# Redesigning a minibinder for a MaoC family dehydratase

The target is a MaoC family dehydratase from the Terrabacteria group.

Target sequence: MGRLEERVSDPLVSRDLIGRQSDEVLVEIERGAIRKFAEAVGDTTEACLRGELAPPTFPTTIRIPIPGVTYDLSRVLHGGQEYRFERPIRAGDRLRCRTRLQDVYQREGRLGVMTFLIIELEGRDANGERVFSGRSTVIVR

Starting binder sequence: MKEYYFLIIYREGNEIRARAKKIKSGNPYYLKLSAQALDVLAAIAAPDEEEALEELERAREELKLSDDEYAKIVALLKEL

Computed backbone of the complex, before any changes:
Amino acid sequence: MGRLEERVSDPLVSRDLIGRQSDEVLVEIERGAIRKFAEAVGDTTEACLRGELAPPTFPTTIRIPIPGVTYDLSRVLHGGQEYRFERPIRAGDRLRCRTRLQDVYQREGRLGVMTFLIIELEGRDANGERVFSGRSTVIVR
Amino acid sequence: MKEYYFLIIYREGNEIRARAKKIKSGNPYYLKLSAQALDVLAAIAAPDEEEALEELERAREELKLSDDEYAKIVALLKEL
Repeated sequence: MGRLEERVSDPLVSRDLIGRQSDEVLVEIERGAIRKFAEAVGDTTEACLRGELAPPTFPTTIRIPIPGVTYDLSRVLHGGQEYRFERPIRAGDRLRCRTRLQDVYQREGRLGVMTFLIIELEGRDANGERVFSGRSTVIVR
Repeated sequence: MKEYYFLIIYREGNEIRARAKKIKSGNPYYLKLSAQALDVLAAIAAPDEEEALEELERAREELKLSDDEYAKIVALLKEL
């Protein structure tokens, strides 16, 4: 179904949503998940293939929707991604993660007006110390 | 064909270093980088050089990269 939650002129792209945060999600970093990711992206780093350390792009696997912010994935043009690390992500980490809509704006591109969604993600350890943060640019045509 | 710029900034001893690679990829969510167990400070993946430089400028401010460090990384990106 979903008709009630998805509309053609959905305010999801509205600038009123800037600052909207997800709920906090506990993400358990599992050796197997790291290993599968490393294999899928072709990373030959020994520690990553053993599942001990996550490759730097591993946080792309952490997808936490922000309430009210939705868009048609089939219309997404892939934007930039940036991750910062206070320390490497390791197997056994239990990270409290949250996303936030930092900005939304429009630009003219080759195919017309495109909407840019700037989405922040952060993960903290059990002591509340930041382990990583990231920002993703989602471009919707 | 679209080319993606991939950049990591990492600590090696007392120095900040970077690695960059330009790849043609059909799956930008899983951008490839051969990363050895490095003390990575930032990882940037961008669909073009302009966006890569914008992300690097933000990294510069947050990591407090020196002018020399920043210039070396910019040169690395432009050599791809």

All structures and binding effects described here are computed predictions, not laboratory measurements.

## 1. E51R+E55F+E62R

Predicted binding is essentially unchanged, so the starting design stays. In the binder's helix, position 51 shifts its hydrogen bond from the backbone of target Gly80 to Gly79. Phe55 removes a repulsion with target Glu82 but loses the salt bridge to Arg135, while Arg62 turns attraction to target Arg84 into repulsion. Gains and losses may cancel.

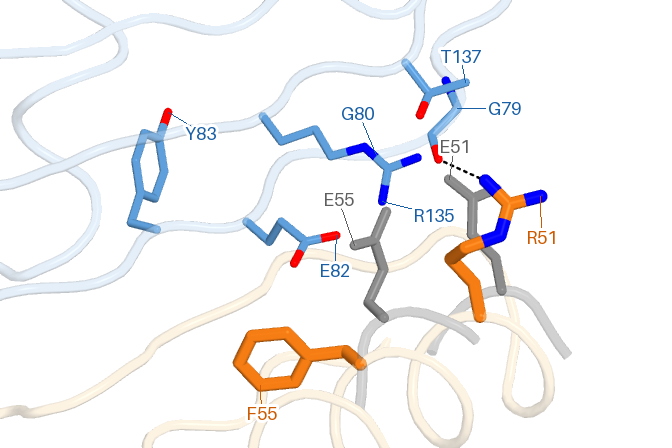
E55F and E51R near target Gly79, Gly80, Glu82 and Arg135, with old side chains gray, new ones orange and target residues blue. In every panel, a dashed line is a polar contact in that particular model; the text counts only contacts that most of the models share.

## 2. A18G+K32H+A45I

The modelled interface improves greatly, and all three replacements are kept. Ile45, in the binder's third strand, retains the backbone hydrogen bond to target Gln81 and adds packing there. Loop residue His32 touches target Gly42 as well as Val41, while position 18 makes no lasting contact. A β-branched isoleucine plausibly reinforces the strand pairing, though its share of the gain is unknown.

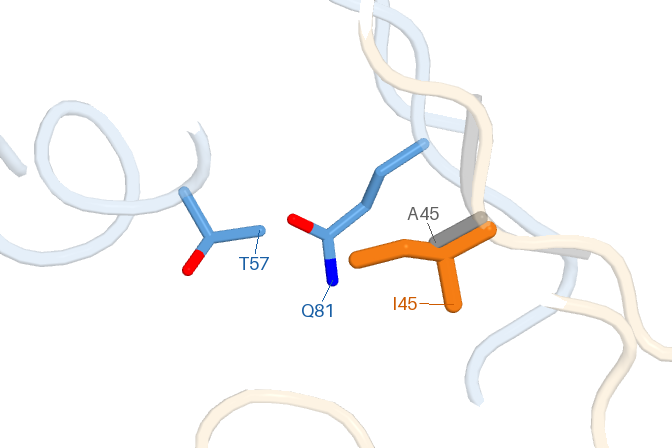
A45I beside target Thr57 and Gln81.

## 3. I44K

This is a poorer predicted binder and is dropped. Strand residue Ile44 only grazes target Gln81 and Glu82. Lysine rests against Glu82 without forming a salt bridge, and binder Glu55 loses its bridge to target Arg135, so the added charge may disturb the neighbouring pairs.

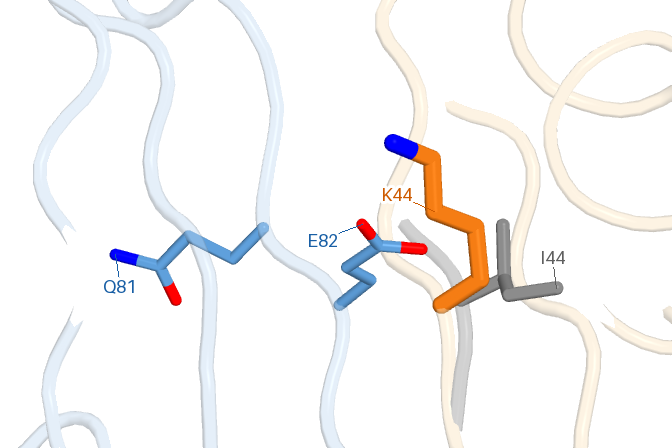
I44K beside target Gln81 and Glu82.

## 4. Q36G+A37E

Predicted binding is improved, and the pair is carried forward. In the binder's loop, Gly36 makes a backbone hydrogen bond to target Thr45, which Gln36 only brushes. Glycine's flexibility may let the loop settle, although Glu37 could also contribute despite having no persistent contact.

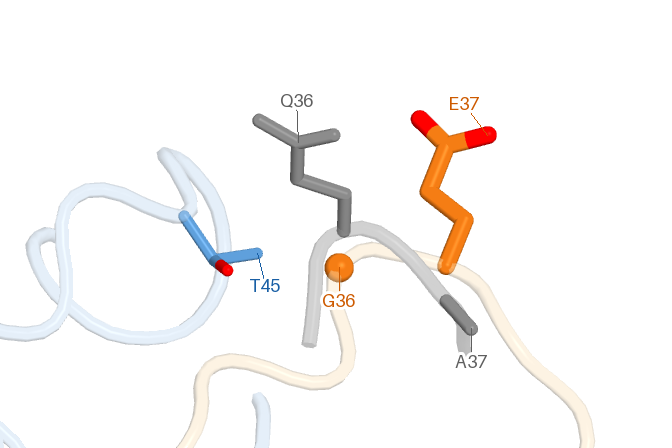
Q36G and A37E near target Thr45.

## 5. I45L

The modelled interface is about as good as before, and isoleucine stays. Leucine preserves the backbone hydrogen bond and packing with target Gln81 but loses Thr57, which suggests that this contact is dispensable.

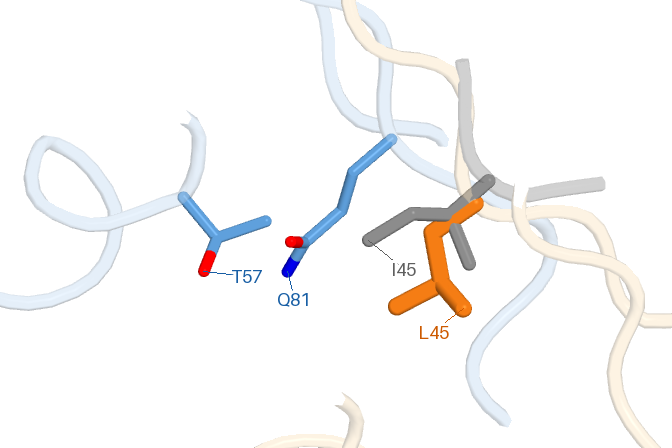
I45L with target Thr57 and Gln81.

## 6. P47Y

Predicted binding hardly moves, so Pro47 remains. Either residue lies against target Gly79 from the loop after the binder's third strand, and the larger ring finds no new partner.

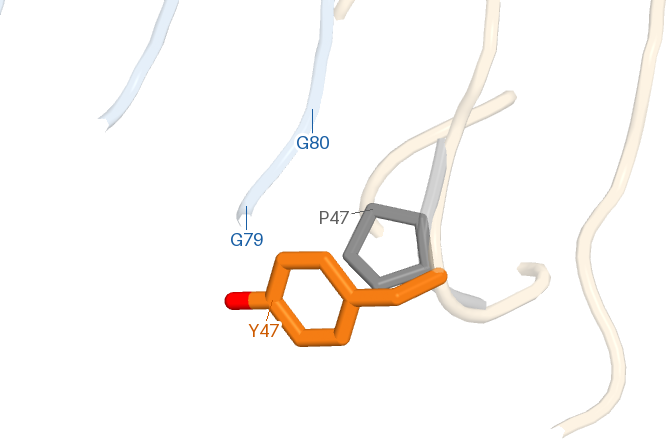
P47Y near target Gly79 and Gly80.

## 7. S34N+A43V

By the model, this design is more likely to bind, and it becomes the best design so far. Strand residue Val43 keeps alanine's backbone hydrogen bond to target Tyr83 and adds packing against Tyr83 and Pro56, both suitable partners for a nonpolar side chain. In the loop, Asn34 hydrogen-bonds to target Thr44 instead of serine's partners, Asp43 and Thr45. Either replacement could supply the gain.

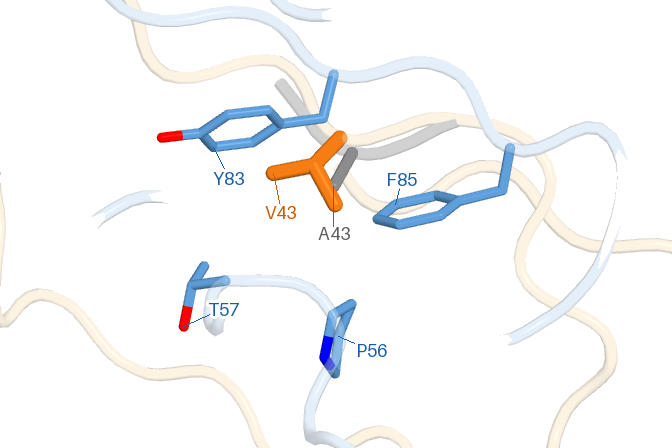
A43V among target Pro56, Thr57, Tyr83 and Phe85.

## 8. K2E

The charge reversal leaves predicted binding much the same and is not kept. Neither side chain, at the start of the binder's first strand, stays in contact with the target.

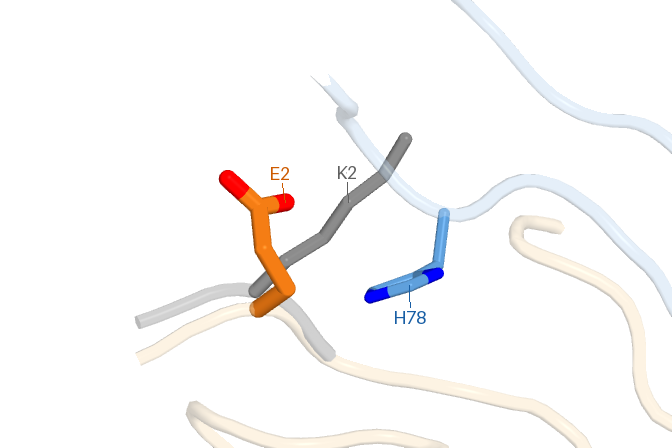
K2E, shown with target His78.

## 9. E37V+L41F+I45L

The modelled interface deteriorates sharply, and the set is discarded. Phe41 and Leu45 maintain the backbone bonds to target Phe85 and Gln81, and position 37 remains peripheral, but binder Tyr29 loses its packing against target His78 and Gln81. Since I45L alone is neutral in step 5, suspicion falls on the other two, though their own contacts do not explain the drop.

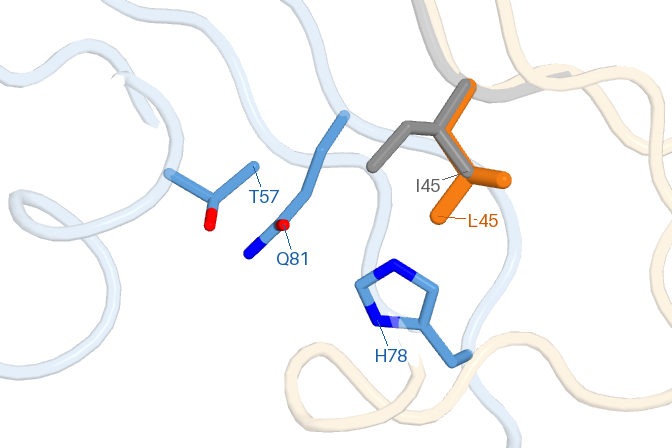
I45L with target Thr57, His78 and Gln81.

## 10. Y4I+I44V+R58L

A much poorer predicted binder results, and it is set aside. In the first strand, Ile4 loses tyrosine's light touch on target His78 and Gly79. Val44 remains marginal, and helix residue Leu58 removes a repulsion with target Arg135. Binder Pro28 and Tyr29 both lose their packing against His78, which may be the main cost, but no single replacement can be blamed.

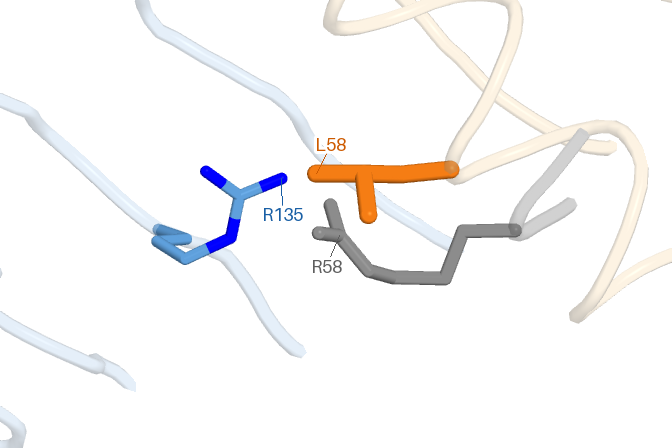
R58L beside target Arg135.

## 11. N27R

Predicted binding is greatly reduced, so Asn27 stays. This binder loop residue just reaches target His78, whereas arginine holds no contact. So small a difference does not account for so large a loss.

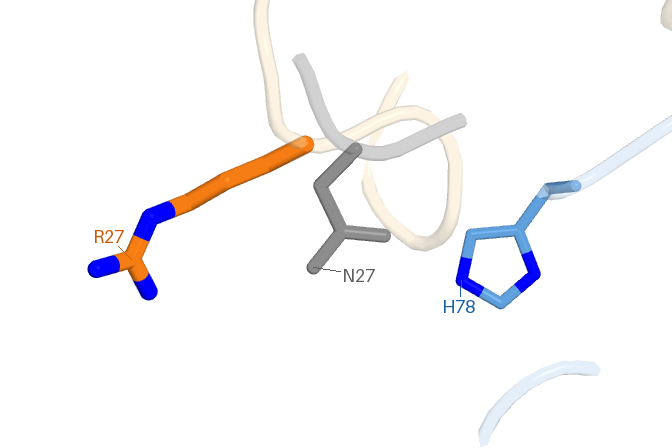
N27R, shown with target His78.

## 12. E37F+E55Y

The design is far less likely to bind, by the model, and is rejected. Tyr55 trades the salt bridge with target Arg135 for broader packing and a hydrogen bond to Thr137. Phe37 scarcely meets the target, while its neighbours Ala35 and Gly36 lose their contacts with target Pro56 and Thr45. Together with step 9, this hints that a hydrophobic residue at 37 is unfavorable, although neither step isolates it.

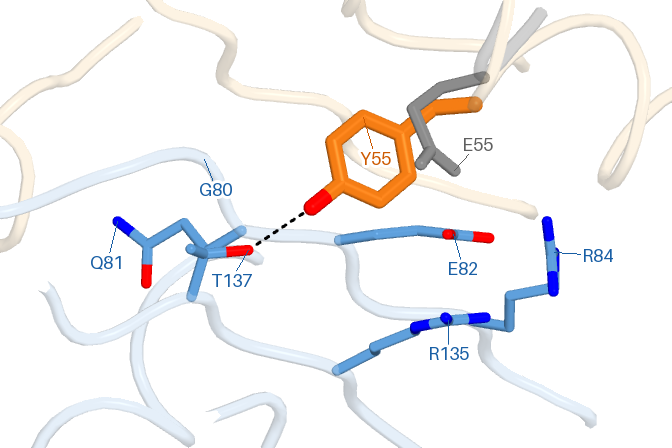
E55Y among target Gly80, Glu82, Arg135 and Thr137.

## 13. E51M

There is no clear change in predicted binding, and Glu51 is retained. Methionine removes a negative charge near target Glu82 but only skims Thr137, so this helix position seems to contribute little.

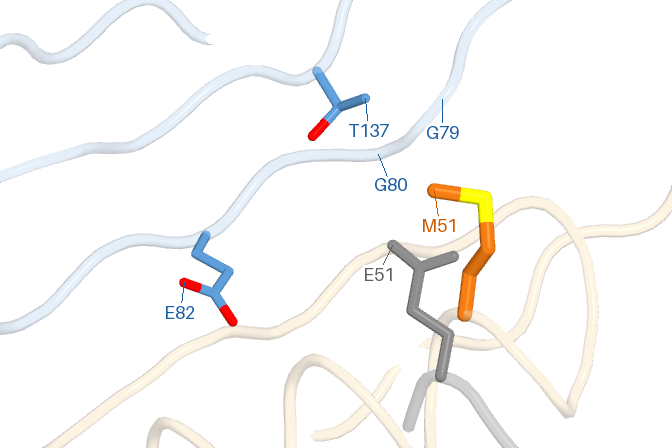
E51M near target Glu82 and Thr137.

## 14. E55R

This is a better predicted binder and becomes the best design so far. Glu55 pairs with target Arg135 at the cost of sitting beside the like-charged Glu82. Arginine instead forms a salt bridge with Glu82 and hydrogen-bonds to target Thr137 and the backbones of Gly80 and Arg135. Its long reach, positive charge and several hydrogen-bond donors appear well matched to this cluster of acceptors.

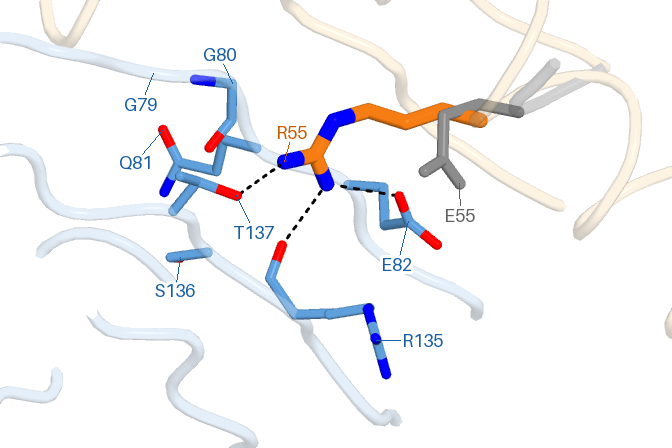
E55R among target Gly80, Glu82, Arg135 and Thr137.

## 15. I8V+R17K+R55E

Predicted binding is reduced, and none of these is kept. Binder strand positions 8 and 17 have no stable target contact before or after. Glu55 regains the bridge to target Arg135 but loses arginine's hydrogen bonds and again faces Glu82. This undoes step 14 and is the likeliest cause.

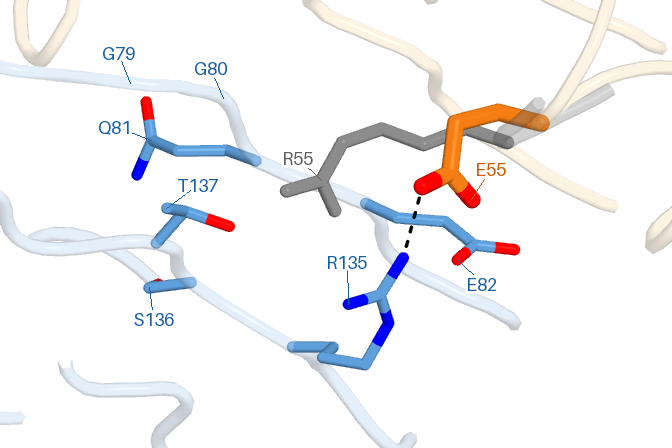
R55E among target Gly80, Glu82, Arg135 and Thr137.

## 16. Y29D+Y30L

The modelled interface holds roughly level, and both loop tyrosines stay. Asp29 exchanges packing against target His78 for a salt bridge with Arg63, while Leu30 gives up most of the contact with target Ala40 and Val41. The new charge pair may offset the lost packing.

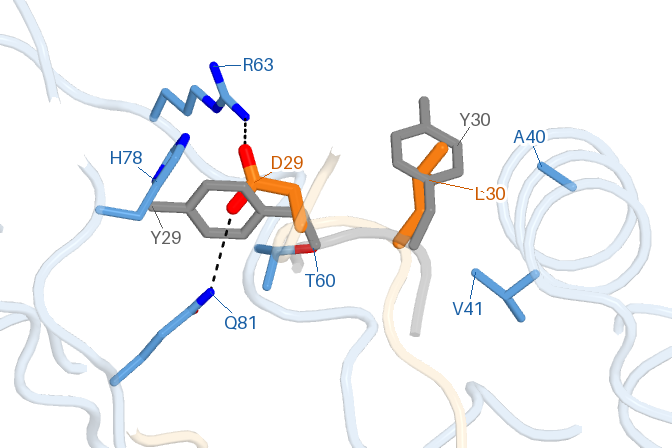
Y29D and Y30L with target Ala40, Val41, Arg63 and His78.

## 17. Y30L+R55K

By the model, this variant is about as likely to bind as the best design so far, and it is not adopted. Leu30 again loosens the contact with target Ala40 and Val41. Lys55 lacks arginine's hydrogen bonds but preserves the salt bridge to target Glu82, suggesting that positive charge is what matters most here.

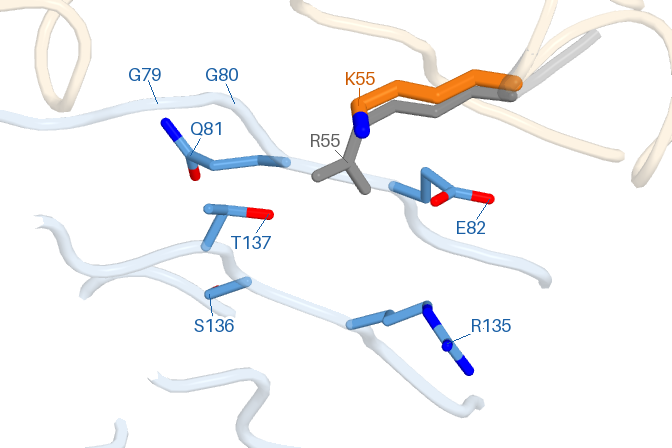
R55K among target Gly80, Glu82, Arg135 and Thr137.

## The final design

The best design overall comes from step 14. It carries A18G+K32H+S34N+Q36G+A37E+A43V+A45I+E55R and is a far better predicted binder than the start, with a confidently modelled interface.

Final sequence: MKEYYFLIIYREGNEIRGRAKKIKSGNPYYLHLNAGELDVLAVIIAPDEEEALERLERAREELKLSDDEYAKIVALLKEL

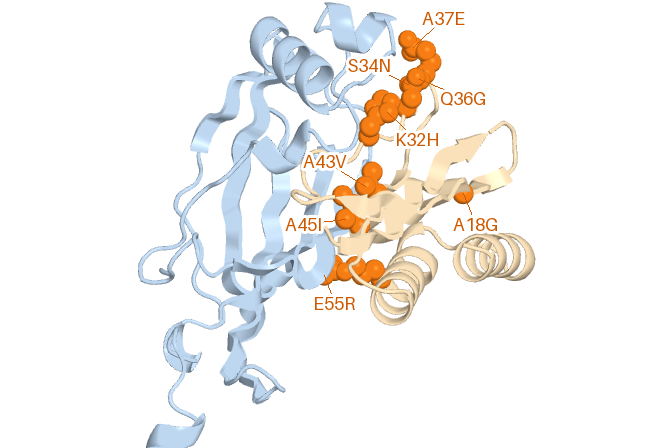
The final complex, with the target pale blue, the binder pale orange and side chains that differ from the start as orange spheres.

## What this target wants from a binder

The predictions favor a binder strand whose positions 41, 43 and 45 pair with the backbones of target Phe85, Tyr83 and Gln81. Aliphatic side chains suit it: valine at 43, and isoleucine or leucine at 45. From the helix, they favor arginine, or probably lysine, at 55 opposite target Glu82, while Glu62 pairs with target Arg84. In the favored loop, His32, Asn34 and Gly36 meet target Val41, Thr44 and Thr45, and Pro28 and Tyr29 rest against target His78.

The predictions argue against arginine at binder position 27, lysine at 44 and glutamate at 55. Hydrophobic residues at 37, phenylalanine at 41, tyrosine at 55 and Y4I+I44V+R58L also warrant caution, although the evidence against them comes only from combined replacements.